An antibody Fv against CST complex subunit TEN1

The surface this antibody covers on CST complex subunit TEN1, from Paramuricea clavata, joins a helical stretch to a set of strands. Both mix nonpolar side chains with polar and charged ones. All structures here are predicted, and every change in binding is a computational judgment of those structures, not a measurement.

Target sequence: MASKEESEKTADVKYCQILSINEINSACLLYEDRAIRTWGKVISHDIHTQQAIVMDDAGEKLSVNTANIEPYGFTLGLYYNLIGDMVKSEKSIMTLQVRTVTCIDELDIDLFVKALELRRKFLNEKVT

Starting Fv, numbered sequentially along each chain: VH: QVQLVQSGAEVKKPGSSVKVSCKASGGSSSLLAASWVRQAPGQGLEWMGGINLYFDDINYAQKFQGRVTITADESSAYMELSSLRSEDTAVYYCATGAYAYSPRLFEYWGQGTLVTVSS VL: DIQMTQSPSTLSASVGDRVTITCRASQNIYTLLAWYQQKPGKAPNLLIYKASALLTGVPSRFSGSGSGTEFTLTISSLQPDDLATYYCQQAYSYLTFGQGTKVEVK

At the start, the light chain lies along the largely helical stretch from target Asn22 to Leu30. The heavy-chain loop CDR-H2 covers the strand carrying target Lys61 to Ser63, and CDR-H3 reaches both regions. Each mutant is made from and compared with the baseline, the best design so far, and its edits carry forward only if it improves on that design.

In silico, the heavy-chain R104Y mutant's affinity falls far below the baseline's. The original arginine hydrogen-bonds to target Asn22 and Ser26 and forms a salt bridge with target Glu60. Tyrosine cannot be placed with confidence, but it lacks the positive charge that salt bridge needs, a likely part of the loss.

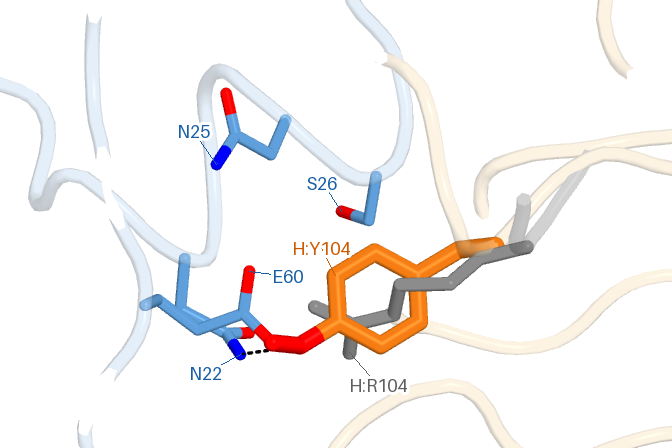
Heavy-chain R104Y near target Asn22, Asn25, Ser26 and Glu60, with the old side chain gray, the new one orange and target residues blue. Each close-up shows one of several predicted models, with close polar atoms joined by dashes; the description keeps to bonds found in a majority of the models.

The heavy-chain L32V mutant is predicted to be about as good a binder as the baseline. Leucine and the shorter valine both rest against target Ile93, so this nonpolar contact seems to tolerate a smaller partner. Leucine stays.

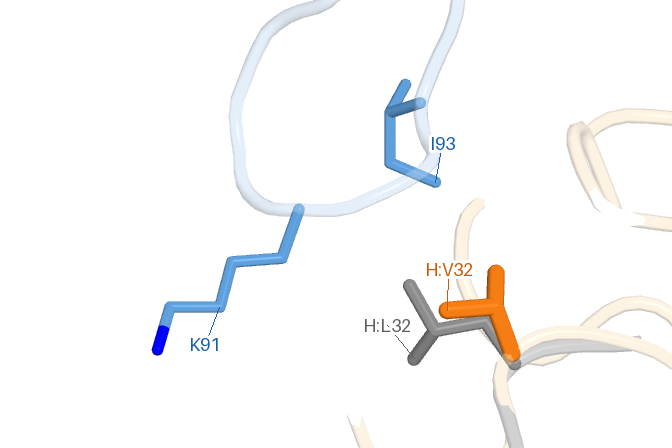
Heavy-chain L32V with target Lys91 and Ile93.

With heavy-chain E107F, the antibody is expected to grip the target less well. The glutamate only grazes target Leu29, and the phenylalanine's position is uncertain, so the contacts do not explain the decline.

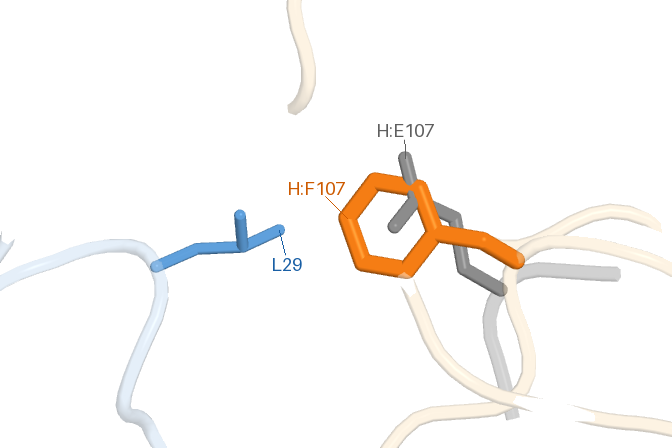
Heavy-chain E107F with target Leu29.

Assessed computationally, heavy-chain R104L underperforms the baseline. Leucine lies against target Asn25, Ser26 and Glu60 but gives up arginine's hydrogen bonds and salt bridge. The backbone of light-chain Ala91 also loses its hydrogen bond to target Ser26. Together with the tyrosine result, this suggests that neutral bulk is a poor substitute for arginine on so polar a patch.

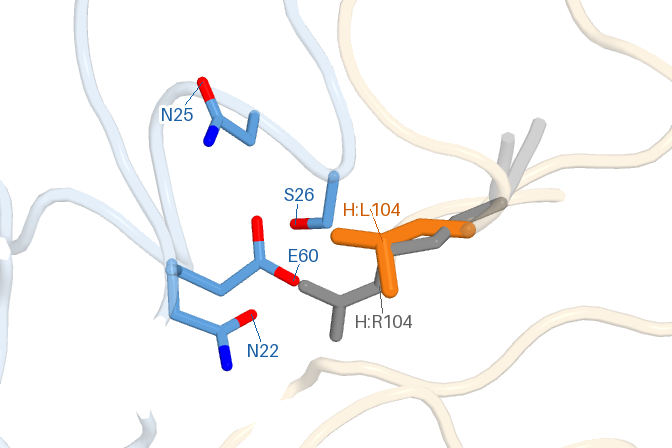
Heavy-chain R104L with target Asn22, Asn25, Ser26 and Glu60.

The model suggests that heavy-chain S102N and E107D together hinder recognition of the target. The serine just brushes target Glu60, as the glutamate does target Leu29, and neither replacement has a reliable placement. These marginal contacts offer no explanation, and neither edit can be singled out.

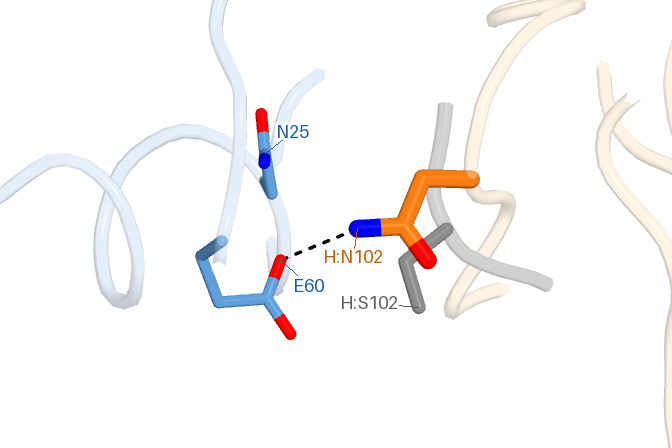
Heavy-chain S102N with target Asn25 and Glu60.

Heavy-chain F55L leaves the predicted hold on the target far looser than the baseline's. Phenylalanine spreads across target Ile53, Lys61, Leu62 and Ser63. Where leucine would sit is unclear, but a smaller, branched side chain probably cannot cover these strands as a flat ring does.

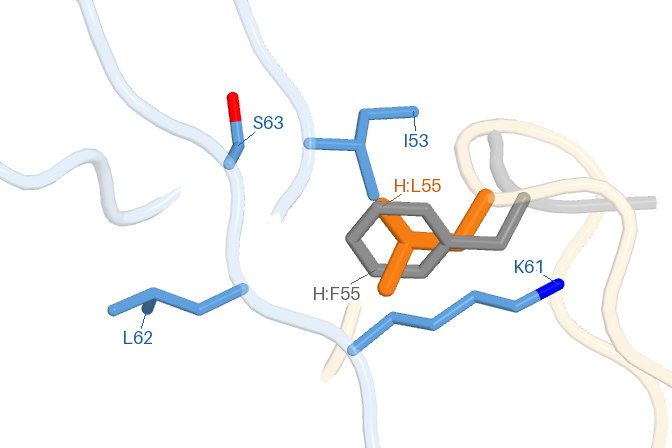
Heavy-chain F55L with target Ile53, Lys61, Leu62 and Ser63.

In silico, the light-chain A91L mutant's affinity improves over the baseline's. Alanine, in CDR-L3, hydrogen-bonds to target Ser26 through its backbone, whereas leucine packs against that residue. Elsewhere, heavy-chain Phe55 loses contact with target Ser63, and heavy-chain Tyr101 loses a hydrogen bond to the backbone of target Thr95. Better filling of the space beside the helix may outweigh these losses. A91L enters the baseline.

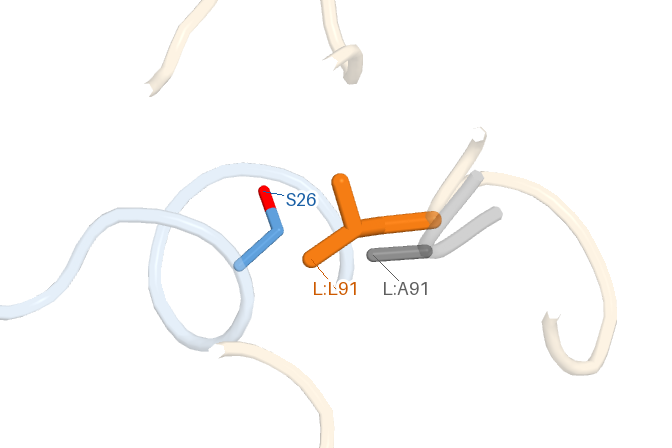
Light-chain A91L with target Ser26.

The heavy-chain L105R mutant is predicted to be a far worse binder than this baseline. The leucine now only skims target Ser26 and Leu29, and arginine's position is unresolved. Lost contact hardly accounts for so large a drop, though a long, charged side chain may be hard to accommodate beside the target's nonpolar Leu29.

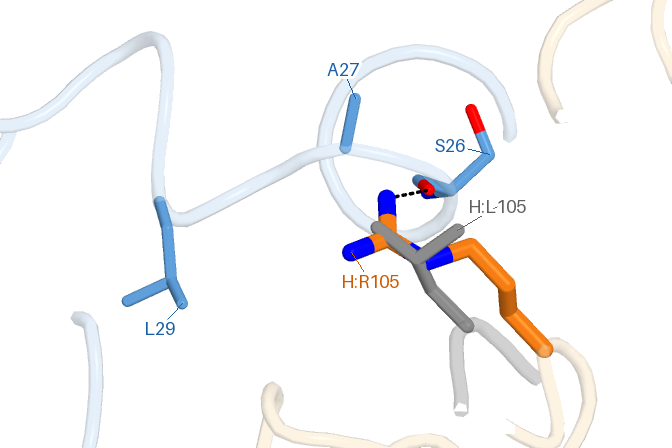
Heavy-chain L105R with target Ser26, Ala27 and Leu29.

With light-chain L32I, the modelled antibody grips the target better. Leucine at this CDR-L1 position meets target Glu23, while isoleucine reaches target Asn22 as well, and heavy-chain Ala100 gains contact with target Ile93. Since the two side chains are isomers, the benefit probably comes from shape. L32I joins A91L in the baseline.

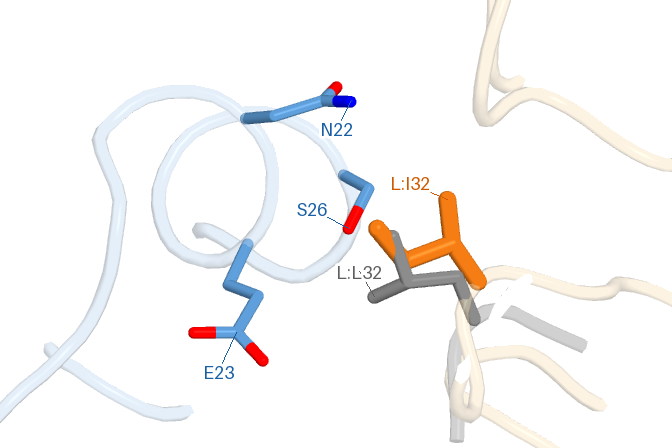
Light-chain L32I with target Asn22, Glu23 and Ser26.

On computed binding, light-chain L55H performs like the baseline. Leucine and histidine each make only glancing contact with target Leu29, which may be why the change in polarity matters little. The edit is not kept.

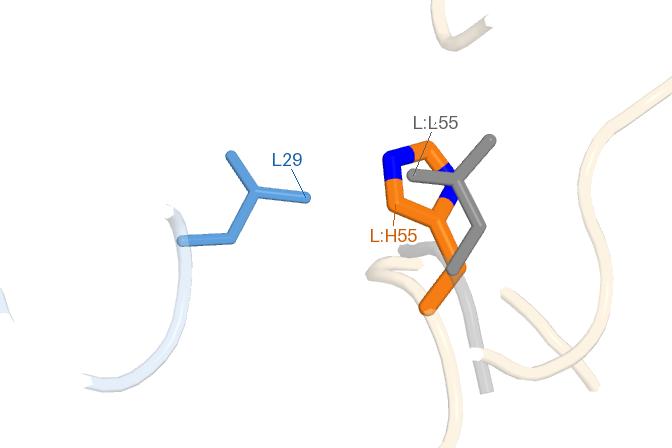
Light-chain L55H with target Leu29.

The model suggests that heavy-chain L32M has little effect on recognition. Methionine lies against target Ile93, as leucine and valine do, so this site appears to accept nonpolar side chains of varied length. Leucine again stays.

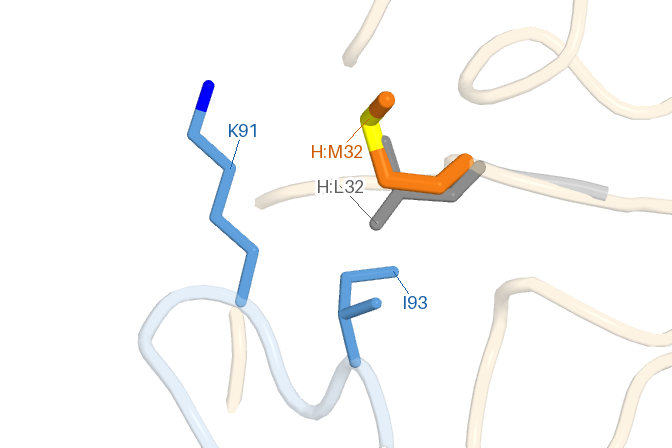
Heavy-chain L32M with target Lys91 and Ile93.

Heavy-chain A98G with light-chain I32R leaves the predicted hold far looser. Glycine keeps alanine's faint contact with target Ser92 but not that with target Leu29. Where isoleucine packs against target Asn22 and Glu23, arginine hydrogen-bonds to target Ser20, Asn22 and the Thr128 backbone, and presses on target Glu23, Ser26 and Thr128. Light-chain Leu91 also gains a backbone hydrogen bond to target Ser26.

However, heavy-chain Ala100 and Tyr101 lose their respective contacts with target Ile93 and Cys28, and heavy-chain Arg104 loses its hydrogen bond to target Asn22. The new polar contacts may not repay the disturbance to CDR-H3, which either edit could cause.

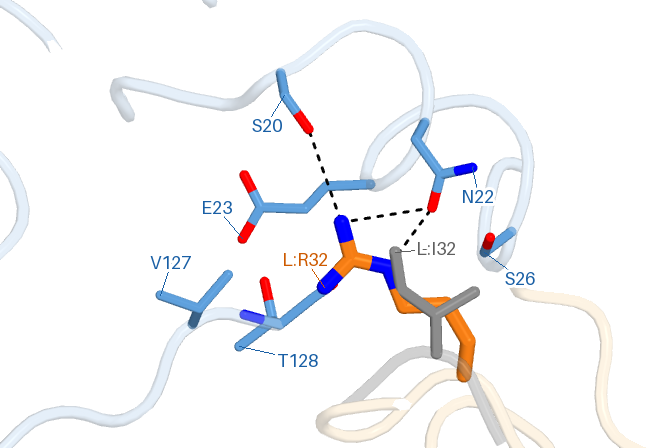
Light-chain I32R with target Ser20, Asn22, Glu23, Ser26, Val127 and Thr128.

In silico, the affinity of the heavy-chain F55M and D57W mutant declines sharply from the baseline's. Methionine keeps contact with target Lys61 and Leu62 and adds a backbone hydrogen bond to the lysine, but lacks the ring's reach to target Ile53 and Ser63. Tryptophan forfeits aspartate's salt bridge to target Lys61 and finds no stable partner, while heavy-chain Ala100 slips off target Ile93. Lost coverage and lost charge pairing may both contribute.

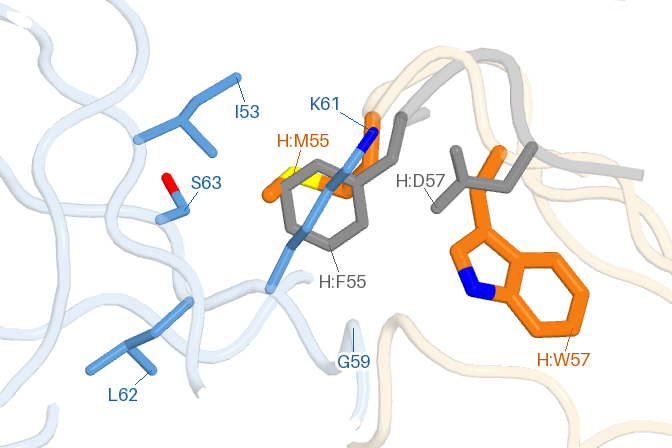
Heavy-chain F55M and D57W with target Ile53, Gly59, Lys61, Leu62 and Ser63.

Made again on the present baseline, the heavy-chain F55L mutant is predicted to be a far worse binder. Leucine reaches target Ile53 and Lys61 but misses target Leu62 and Ser63, and heavy-chain Ala100 parts from target Ile93. Heavy-chain Tyr54 gains a hydrogen bond to target Gln51, and heavy-chain Tyr101 a contact with target Leu62, apparently without compensating. This supports the inference that the ring's breadth matters.

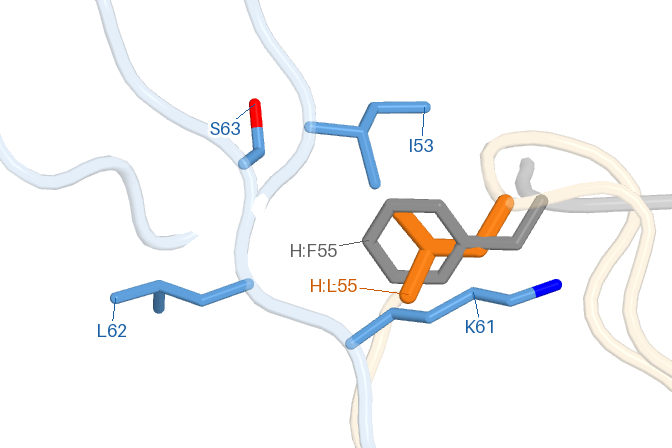
Heavy-chain F55L with target Ile53, Lys61, Leu62 and Ser63.

With light-chain I32F, the antibody is expected to grip the target about the same. Phenylalanine retains the contacts with target Asn22 and Glu23 and extends to target Ser26. There seems to be room for a ring but no reward for it, and isoleucine stays.

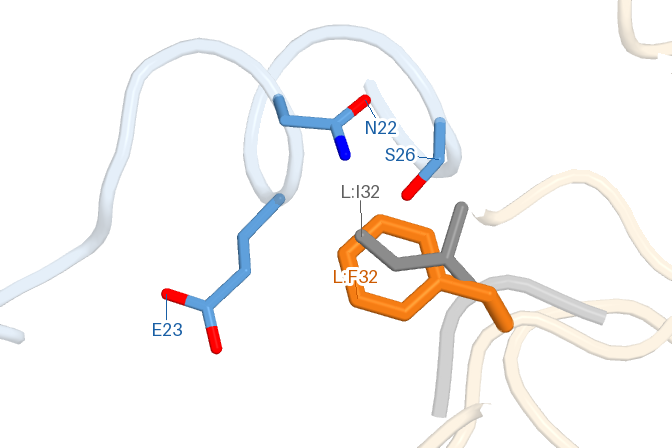
Light-chain I32F with target Asn22, Glu23 and Ser26.

Assessed together in the model, heavy-chain F55L and Y101K greatly underperform the baseline. Of phenylalanine's partners, leucine keeps only target Lys61, adding a backbone hydrogen bond, while heavy-chain Asp57 loses its salt bridge to that residue. The new lysine trades tyrosine's packing against target Asn25 and Cys28 for a slight touch on target Lys91 and Ser92. Because F55L alone is already very costly, the effect of Y101K cannot be separated.

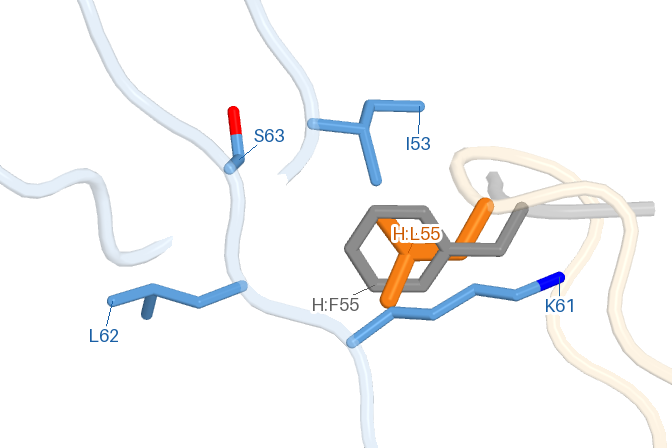
Heavy-chain F55L with target Ile53, Lys61, Leu62 and Ser63.

The model suggests that heavy-chain Y101N with light-chain Y49I enhances recognition of the target. Asparagine gives up tyrosine's contact with target Asn25, keeps target Cys28, settles against target Ile93 and Met94, and hydrogen-bonds to that methionine's backbone. Its compact amide plausibly suits an exposed strand backbone. The isoleucine, a framework residue, covers target Ala27, Leu29 and Leu30 as its predecessor does.

Heavy-chain Phe55 gains contact with target Ile93 as heavy-chain Ala100 loses it, and light-chain Lys50 leaves target Ala27. Neither edit is tested alone, so the credit belongs to the pair, and both are kept.

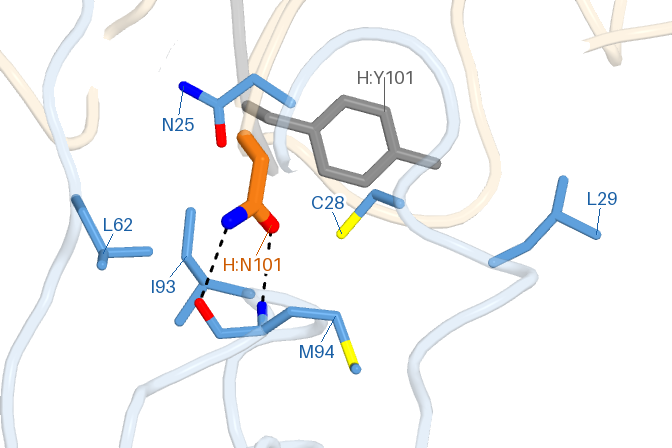
Heavy-chain Y101N with target Asn25, Cys28, Leu29, Leu62, Ile93 and Met94.

The best design overall carries heavy-chain Y101N and light-chain L32I, Y49I and A91L. It is predicted to bind far better than the starting Fv, and its interface is modelled with confidence.

Final Fv: VH: QVQLVQSGAEVKKPGSSVKVSCKASGGSSSLLAASWVRQAPGQGLEWMGGINLYFDDINYAQKFQGRVTITADESSAYMELSSLRSEDTAVYYCATGAYANSPRLFEYWGQGTLVTVSS VL: DIQMTQSPSTLSASVGDRVTITCRASQNIYTILAWYQQKPGKAPNLLIIKASALLTGVPSRFSGSGSGTEFTLTISSLQPDDLATYYCQQLYSYLTFGQGTKVEVK

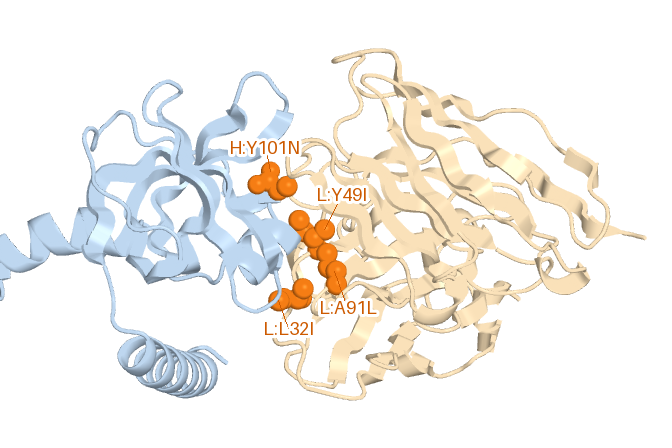
The final complex, with the target pale blue, the binder pale orange and side chains that differ from the start as orange spheres.

On the target's strands, the predictions favor a broad aromatic ring at heavy-chain position 55. Nearby, heavy-chain Asp57 pairs with target Lys61, although its own contribution is never isolated. They also favor arginine at heavy-chain position 104, linking target Glu60 to Asn22. Along the helix they favor sizeable nonpolar side chains: leucine at light-chain position 91 and isoleucine or phenylalanine at light-chain position 32. Heavy-chain Asn101, bonded to the backbone of target Met94, is favored in combination with light-chain Ile49 over target Leu29 and Leu30. Heavy-chain Tyr54 and Tyr99 also supply packing and hydrogen bonds, but remain untested.

Heavy-chain position 32 accepts leucine, valine or methionine, and light-chain position 55 leucine or histidine, with little computed difference. The predictions weigh against trading heavy-chain Phe55 for an aliphatic residue, neutralizing heavy-chain Arg104, placing arginine at heavy-chain position 105, or combining light-chain Arg32 with heavy-chain Gly98. They also favor leaving heavy-chain Glu107 in place, however lightly it touches the target.